# Mutating a nanobody against heat shock protein 15

Target, heat shock protein 15: MRIDKYLWCVRYYKTRNIATEACKKGHIRINGEAAKASKEVFPQDKIQIRKDQITYEIVVNDLPESRVGAKLVDLYRTDNTPPEAFEQAQAQQQAQEYYRKKGEGRPTKKDRRELEQFLENE

Starting nanobody, numbered sequentially along the chain: EVQLVESGGGLVQPGGSLTLSCAASGSNLNSYLLAWYRQAPGKKRELVAGISYDDETDYADSVKGRFTISRDNAKNSVYLQMNSLRAEDTAVYYCAVVLNGERNELHWGQGTLVTVSS

Predicted complex (target, then binder):
Amino acid sequence: MRIDKYLWCVRYYKTRNIATEACKKGHIRINGEAAKASKEVFPQDKIQIRKDQITYEIVVNDLPESRVGAKLVDLYRTDNTPPEAFEQAQAQQQAQEYYRKKGEGRPTKKDRRELEQFLENE
Amino acid sequence: EVQLVESGGGLVQPGGSLTLSCAASGSNLNSYLLAWYRQAPGKKRELVAGISYDDETDYADSVKGRFTISRDNAKNSVYLQMNSLRAEDTAVYYCAVVLNGERNELHWGQGTLVTVSS
């Protein structure tokens, strides 16, 4: 199974096209090596996914046949992402210049796709 | 903590049917992802079927249309109905719980042997 299809099946990306583009941008590594979208994945492969300032670290359990329901994804992958990756990404976003305006409150506007994409990831 | 006991395995002819049962004790299964796996001699353990806490299911292509996973929360049990059995279905079948609190944590039963032979 191609890595771009796999990542879409286990719901890291909304569409296969987005998963394919992530591979082209060098955001995906299999066993430490940058992966082309057509690279095949196998059970026990370790995958790194750079998305929204988080580096997800997953292990392939089994290969799904099609896009998996959100409640079933744990059959097909294990998420080993260190908790500090999420904390560091959040701290970096909060430290961004968006909040220099002090007292604007949090979402004064829906601001950037990163925040929406981050929430969309789950 | 969770104890799983598979039953219902045995010898069956090709084209036959068999129902596997898995009973749990020590914990309630109502909120967990449940699955059946199998391991044939000389092969890796493979996913056969999975069922979510709200009855969404997924199946391996090799068993789609022939096997049905179900759960009975009142009996704290999961089942695998196997129809149209083939020689390649011969394996030890394992019931498993995927725990919500820890990544990659699976609790396995001891397995039940299914032999499909004429």

All structures and binding outcomes here were computed from modeled complexes rather than measured.

## S52E, E56Y and R103H

The verdict on S52E, E56Y and R103H was a large predicted loss of binding against the starting design, the first reference. The binder's Ser52 had rested against target Leu72, while Glu56 and Arg103 had only grazed the target. A glutamate at 52 may have put a charge too near that leucine, but the mutant could not be placed reliably, so this remained a guess.

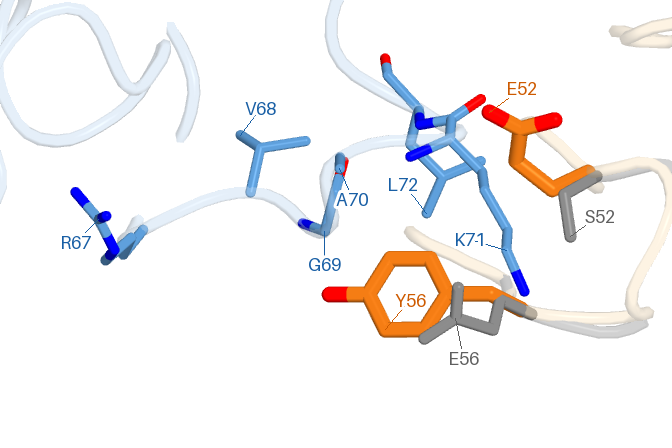
E56Y and S52E overlaid on the reference pose near target Lys71 and Leu72, with old side chains gray, new ones orange and target residues blue. These views use one predicted model apiece and draw its polar contacts as dashes; the description keeps to bonds found in a majority of the models.

## G50Y, Y53R and D58S

Predicted binding after G50Y, Y53R and D58S was sharply reduced. In the reference, Gly50 lay near target Leu72 and Leu75, Tyr53 leaned on target Lys71, and Asp58 hydrogen-bonded to target Tyr76. No dependable complex emerged. Crowding was one plausible cause, since a tyrosine ring needs far more room than glycine.

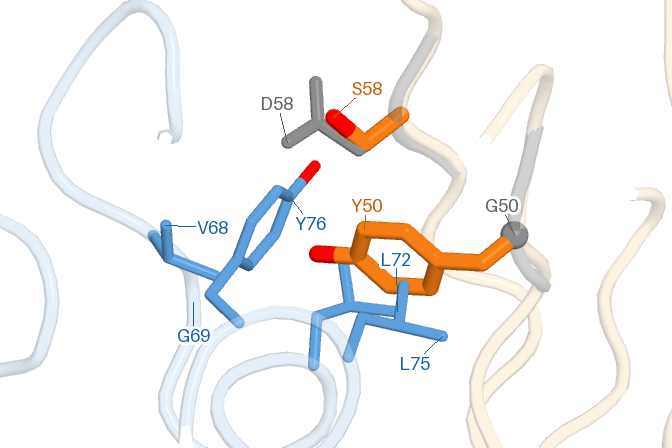
G50Y and D58S overlaid on the reference pose near target Leu72, Leu75 and Tyr76.

## A35V, D54I and R103S

As far as modeled binding went, A35V, D54I and R103S were highly detrimental. The binder's Asp54 had formed a salt bridge with target Lys71, whereas Ala35 and Arg103 had made only glancing contacts. Isoleucine cannot keep that charge pair, which made D54I a natural suspect, although the mutant's position was too uncertain to check.

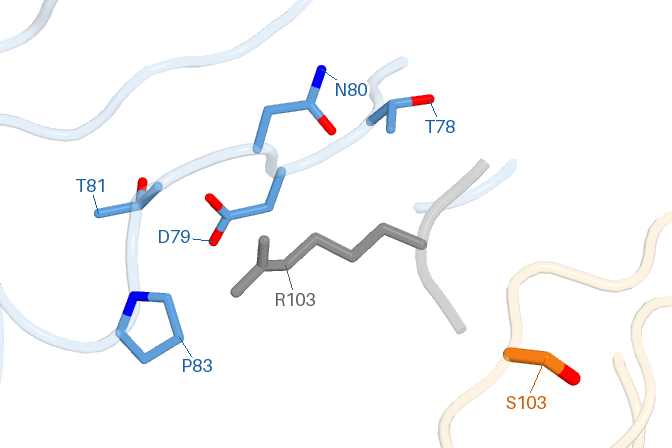
R103S overlaid on the reference pose near target Thr78 and Asn80.

## Y53S and D55G

With Y53S and D55G, the binder was expected to bind more tightly, and this mutant became the reference. Tyr53 had lain against target Lys71, but Ser53 made no lasting contact, and neither did the old or new residue at 55. The contacts therefore did not explain the gain. Smaller residues may have let their loop, CDR2, adopt a more comfortable shape.

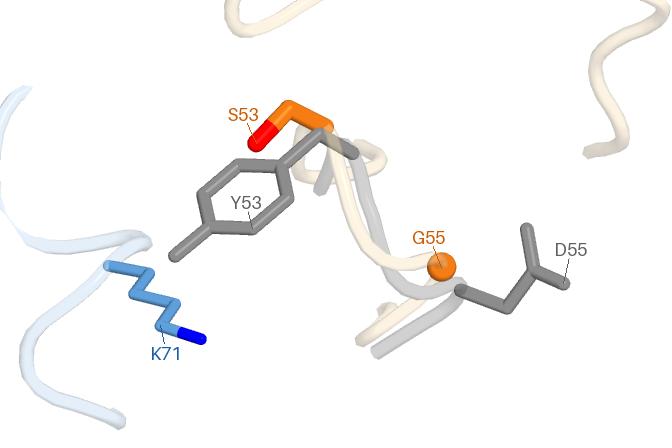
Y53S and D55G with target Lys71.

## L33Q, V98R and E102L

Computed binding went down steeply with L33Q, V98R and E102L. The binder's Leu33 had nestled against target Leu72, Asp74 and Leu75. Gln33 still met both leucines and added hydrogen bonds to the backbone of target Lys71 and Leu75. Position 98 traded target Asp74 for Asn61, and position 102 lost its faint contacts. Burying a polar group costs it its contact with water, and the new hydrogen bonds may not have repaid that cost.

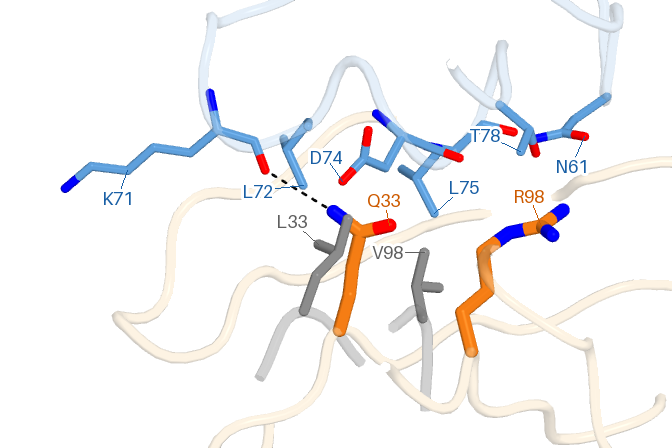
L33Q and V98R with target Asn61, Lys71, Leu72, Asp74 and Leu75.

## L33F, E56Y and N100A

For L33F, E56Y and N100A, the predicted outcome was a large loss of affinity. The binder's Leu33 and Glu56 had both pressed on target Leu72, and Asn100 had brushed target Asp74. Two aromatic rings may have been too bulky around that leucine, though there was no trustworthy placement to inspect.

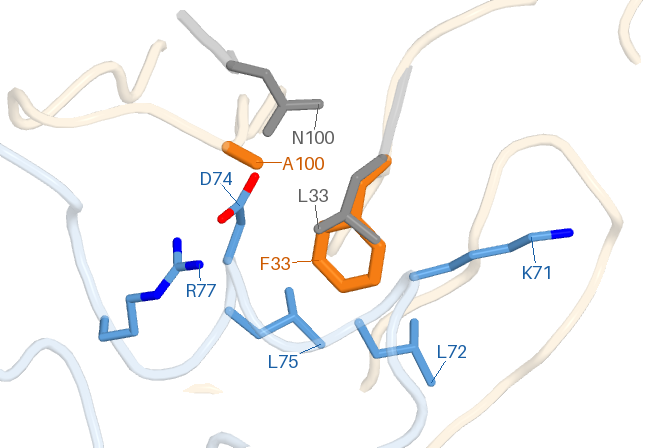
L33F and N100A overlaid on the reference pose near target Leu72, Asp74 and Leu75.

## G50L and N104Y

The verdict on G50L and N104Y was a heavy predicted loss. The binder's Gly50 had sat close to target Leu72 and Leu75, and Asn104 against target Thr78. The model found no convincing arrangement for the mutant. Both mutations added bulk, suggesting that even a hydrophobic side chain beside a hydrophobic patch needs space to fit.

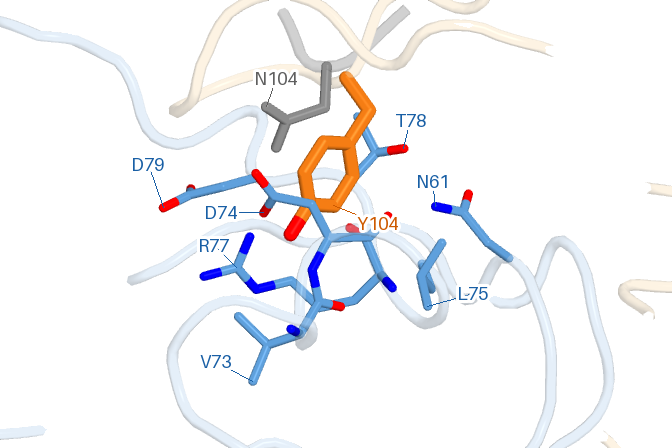
N104Y overlaid on the reference pose near target Asp74, Arg77 and Thr78.

## L33Q, E56V and N104H

Modeled binding after L33Q, E56V and N104H was greatly reduced. All three original residues had touched the target, Leu33 and Glu56 at its Leu72 and Asn104 at its Thr78. The new contacts could not be assigned with confidence. A second loss involving Gln33 pointed toward a nonpolar preference there, without isolating it.

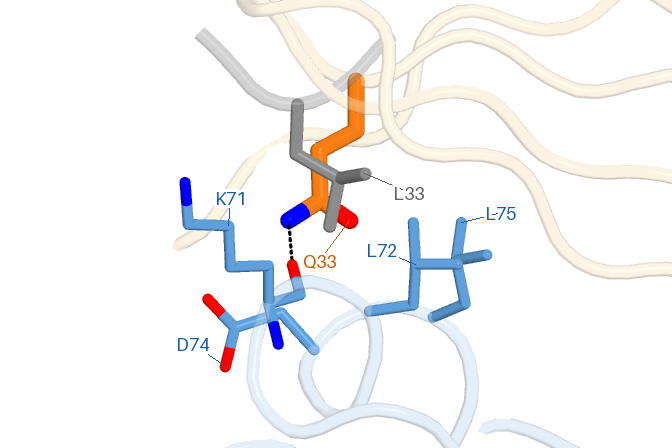
L33Q with target Lys71, Leu72, Asp74 and Leu75.

## G50Y, S52Q and E56F

For predicted binding, G50Y, S52Q and E56F were strongly detrimental. The binder's Gly50, Ser52 and Glu56 had all bordered target Leu72, and each was replaced by something larger. Overfilling that space was a reasonable inference, although the mutant never settled into a credible complex.

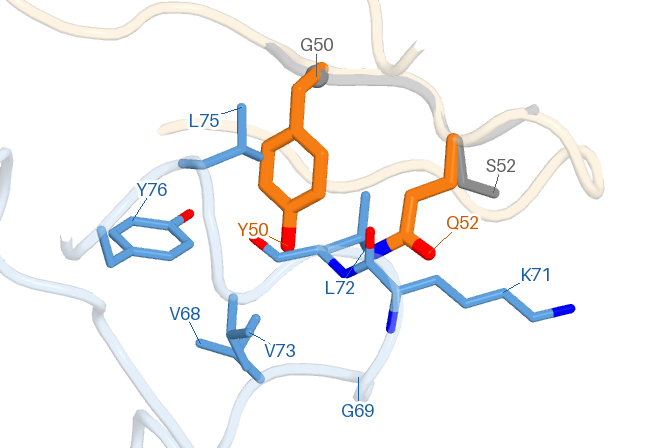
G50Y and S52Q overlaid on the reference pose near target Lys71, Leu72 and Leu75.

## L33I, D58L and L106F

With L33I, D58L and L106F, tighter binding was expected, and all three mutations entered the reference. Ile33 kept both target leucines but left Asp74. Leu58 exchanged the aspartate's hydrogen bond to target Tyr76 for packing against that ring and Leu72. Phe106 reached target Leu75, where Leu106 had made no stable contact.

Elsewhere, the binder's Ser52 settled against target Leu72 and its Asp61 gained a backbone hydrogen bond with target Glu65, while its Leu47 lost target Leu75. Better nonpolar coverage of the patch probably helped, but no single mutation could take the credit.

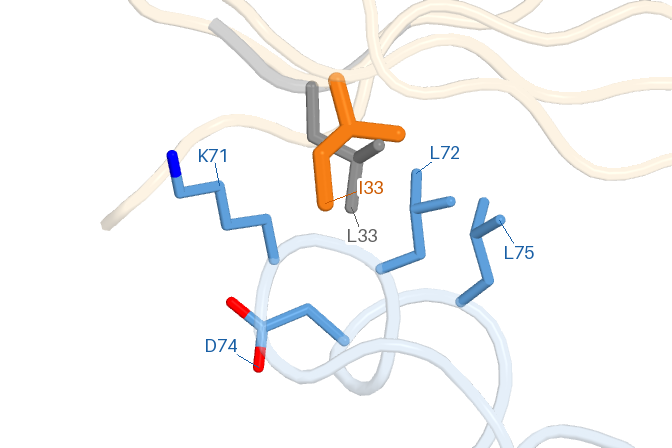
L33I with target Leu72, Asp74 and Leu75.

## N30S, V98L and N104K

Computed binding stayed about the same with N30S, V98L and N104K, so the reference was kept. The binder's Asn104 had hydrogen-bonded to target Asp74 and the backbone of Arg77, and had touched Thr78. Lys104 replaced these with a salt bridge to Asp74. Leu98 met that aspartate more fully than valine had, and position 30 stayed out of contact. The gains and losses may simply have canceled.

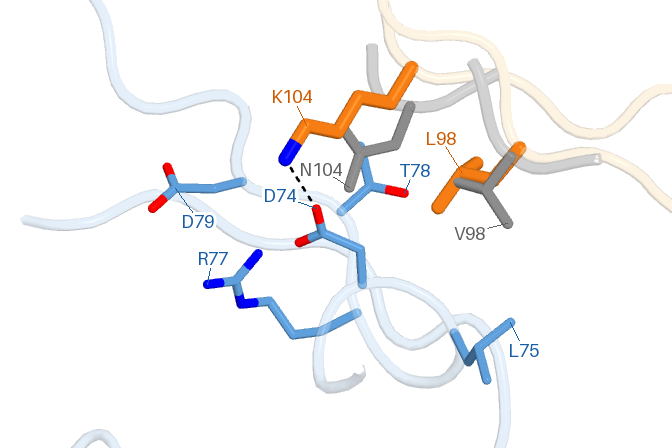
N104K and V98L with target Asp74, Arg77 and Thr78.

## N100V, R103T and N104K

For N100V, R103T and N104K, the predicted outcome was a gain of affinity, making this the new reference. This time Lys104 lay along target Thr78 and hydrogen-bonded to the backbone of Asp79. Val100 and Thr103 made no persistent contacts, but the binder's Leu47 and Val98 gained packing against target Leu75, and its Leu99 against target Asp74.

The same lysine had thus found different partners in two mutants. The benefit may have come from the whole CDR3 loop resettling, more than from the lysine alone.

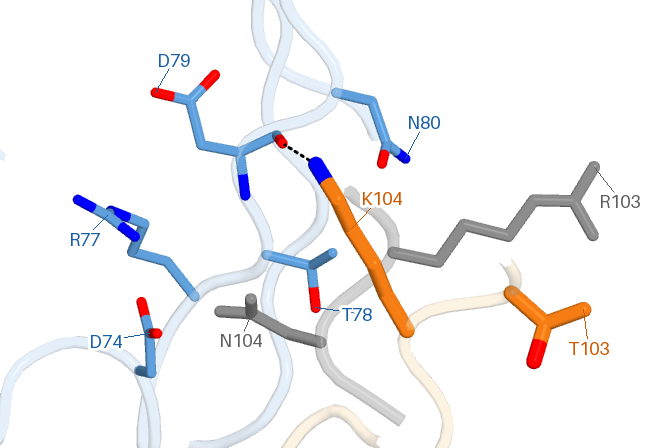
N104K and R103T with target Asp74, Thr78, Asp79 and Asn80.

## T57A, V98E and L99F

The verdict on T57A, V98E and L99F was a large predicted loss. The binder's Val98 had touched target Asp74 and Leu75. Glu98 lost the leucine and brought a negative charge beside the aspartate, making repulsion a likely contributor. Phe99 also gave up the contacts of Leu99 with target Asp74 and Thr78, while Ala57 still only skimmed target Leu72.

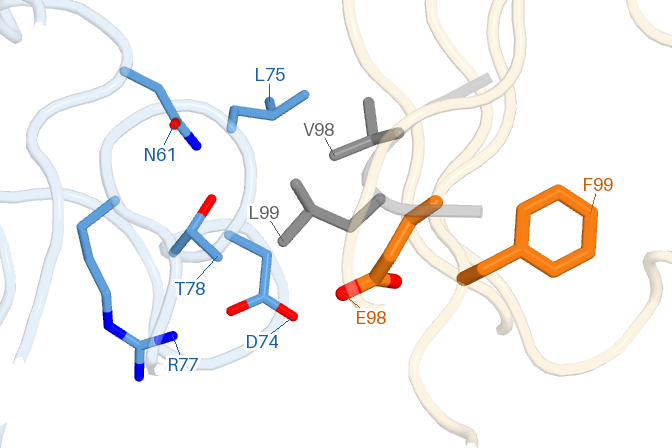
V98E and L99F with target Asp74, Leu75 and Thr78.

## L58T and V98L

Predicted binding after L58T and V98L was reduced. Thr58 still met target Leu72 and Tyr76 and even added a hydrogen bond to the tyrosine. However, Leu98 lost target Leu75, and the binder's Leu99 came away from target Asp74 and Thr78. Because V98L had appeared in a neutral mutant, the smaller nonpolar surface at 58 seemed the likelier cause, though it was not tested alone.

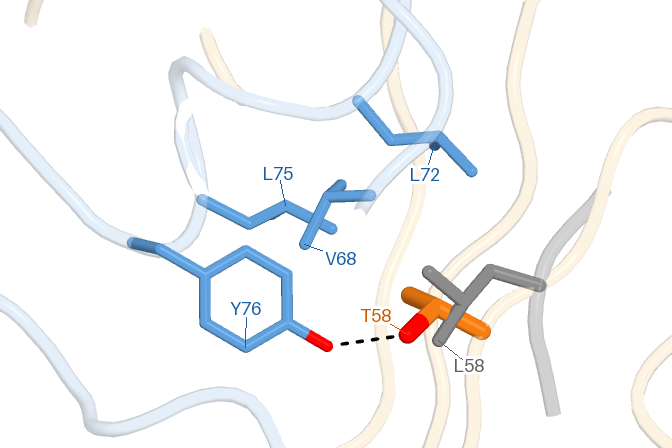
L58T with target Leu72 and Tyr76.

## I33T, E56S and V98P

As far as modeled binding went, I33T, E56S and V98P were very detrimental. Thr33 gained a hydrogen bond to the backbone of target Lys71 but lost target Leu72, which Ser56 now scarcely reached. Pro98 kept target Asp74 but not Leu75, and may also have constrained the loop. Thinner coverage of both leucines was a plausible explanation.

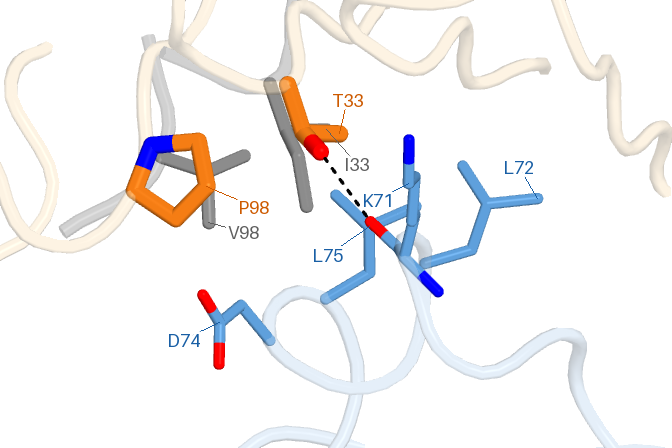
I33T and V98P with target Lys71, Leu72, Asp74 and Leu75.

## L29I, V98L and L99D

With L29I, V98L and L99D, the binder was expected to bind about as tightly, and the reference stood. Position 29 remained out of contact. Leu98 and the binder's Leu47 lost target Leu75, and Asp99 made no regular contact, while Val100 moved onto target Asp74. That neighbor may have compensated, which suggested that the contacts of Leu99 were replaceable.

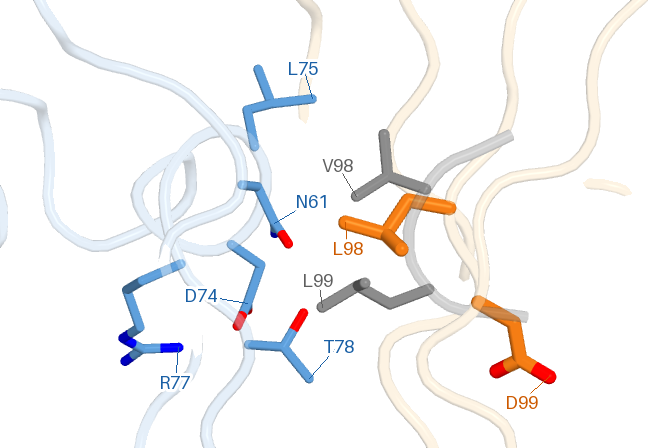
V98L and L99D with target Asp74, Leu75 and Thr78.

## The final design and what the target wants

The best design carried L33I, Y53S, D55G, D58L, N100V, R103T, N104K and L106F. It was predicted to bind far better than the start, with a confidently modeled interface.

Final sequence: EVQLVESGGGLVQPGGSLTLSCAASGSNLNSYILAWYRQAPGKKRELVAGISSDGETLYADSVKGRFTISRDNAKNSVYLQMNSLRAEDTAVYYCAVVLVGETKEFHWGQGTLVTVSS

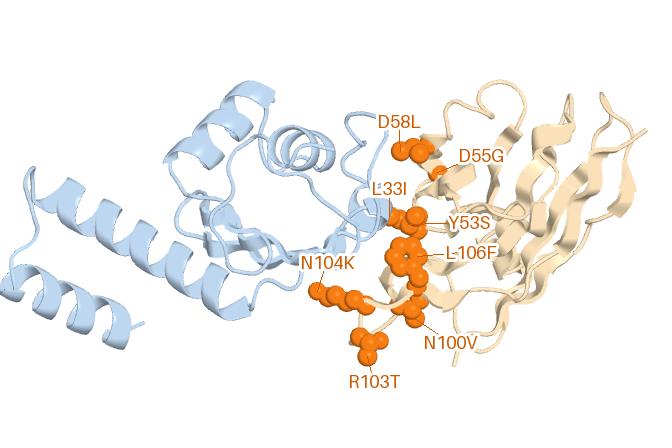
The final complex, with the target pale blue, the binder pale orange and side chains that differ from the start as orange spheres.

The predictions favored nonpolar coverage of target Leu72, Leu75 and Tyr76, supplied by the binder's Ile33, Leu47, Leu58, Val98 and Phe106. Medium-sized aliphatic side chains suited positions 33 and 58, where designs with polar residues fared worse despite their hydrogen bonds.

Around that core, the favored binder kept Gly50 and Ser52 small, held Glu56 against target Leu72, and paired acidic Asp54 with target Lys71. Its long, basic Lys104 reached target Thr78 and the Asp79 backbone when accompanied by Val100 and Thr103.

The predictions disfavored added bulk at binder positions 50 and 52, aromatic rings at 33 and 56, polar residues at 33, and either charge or proline at 98. Every mutant combined several mutations, so each of these preferences remained an inference.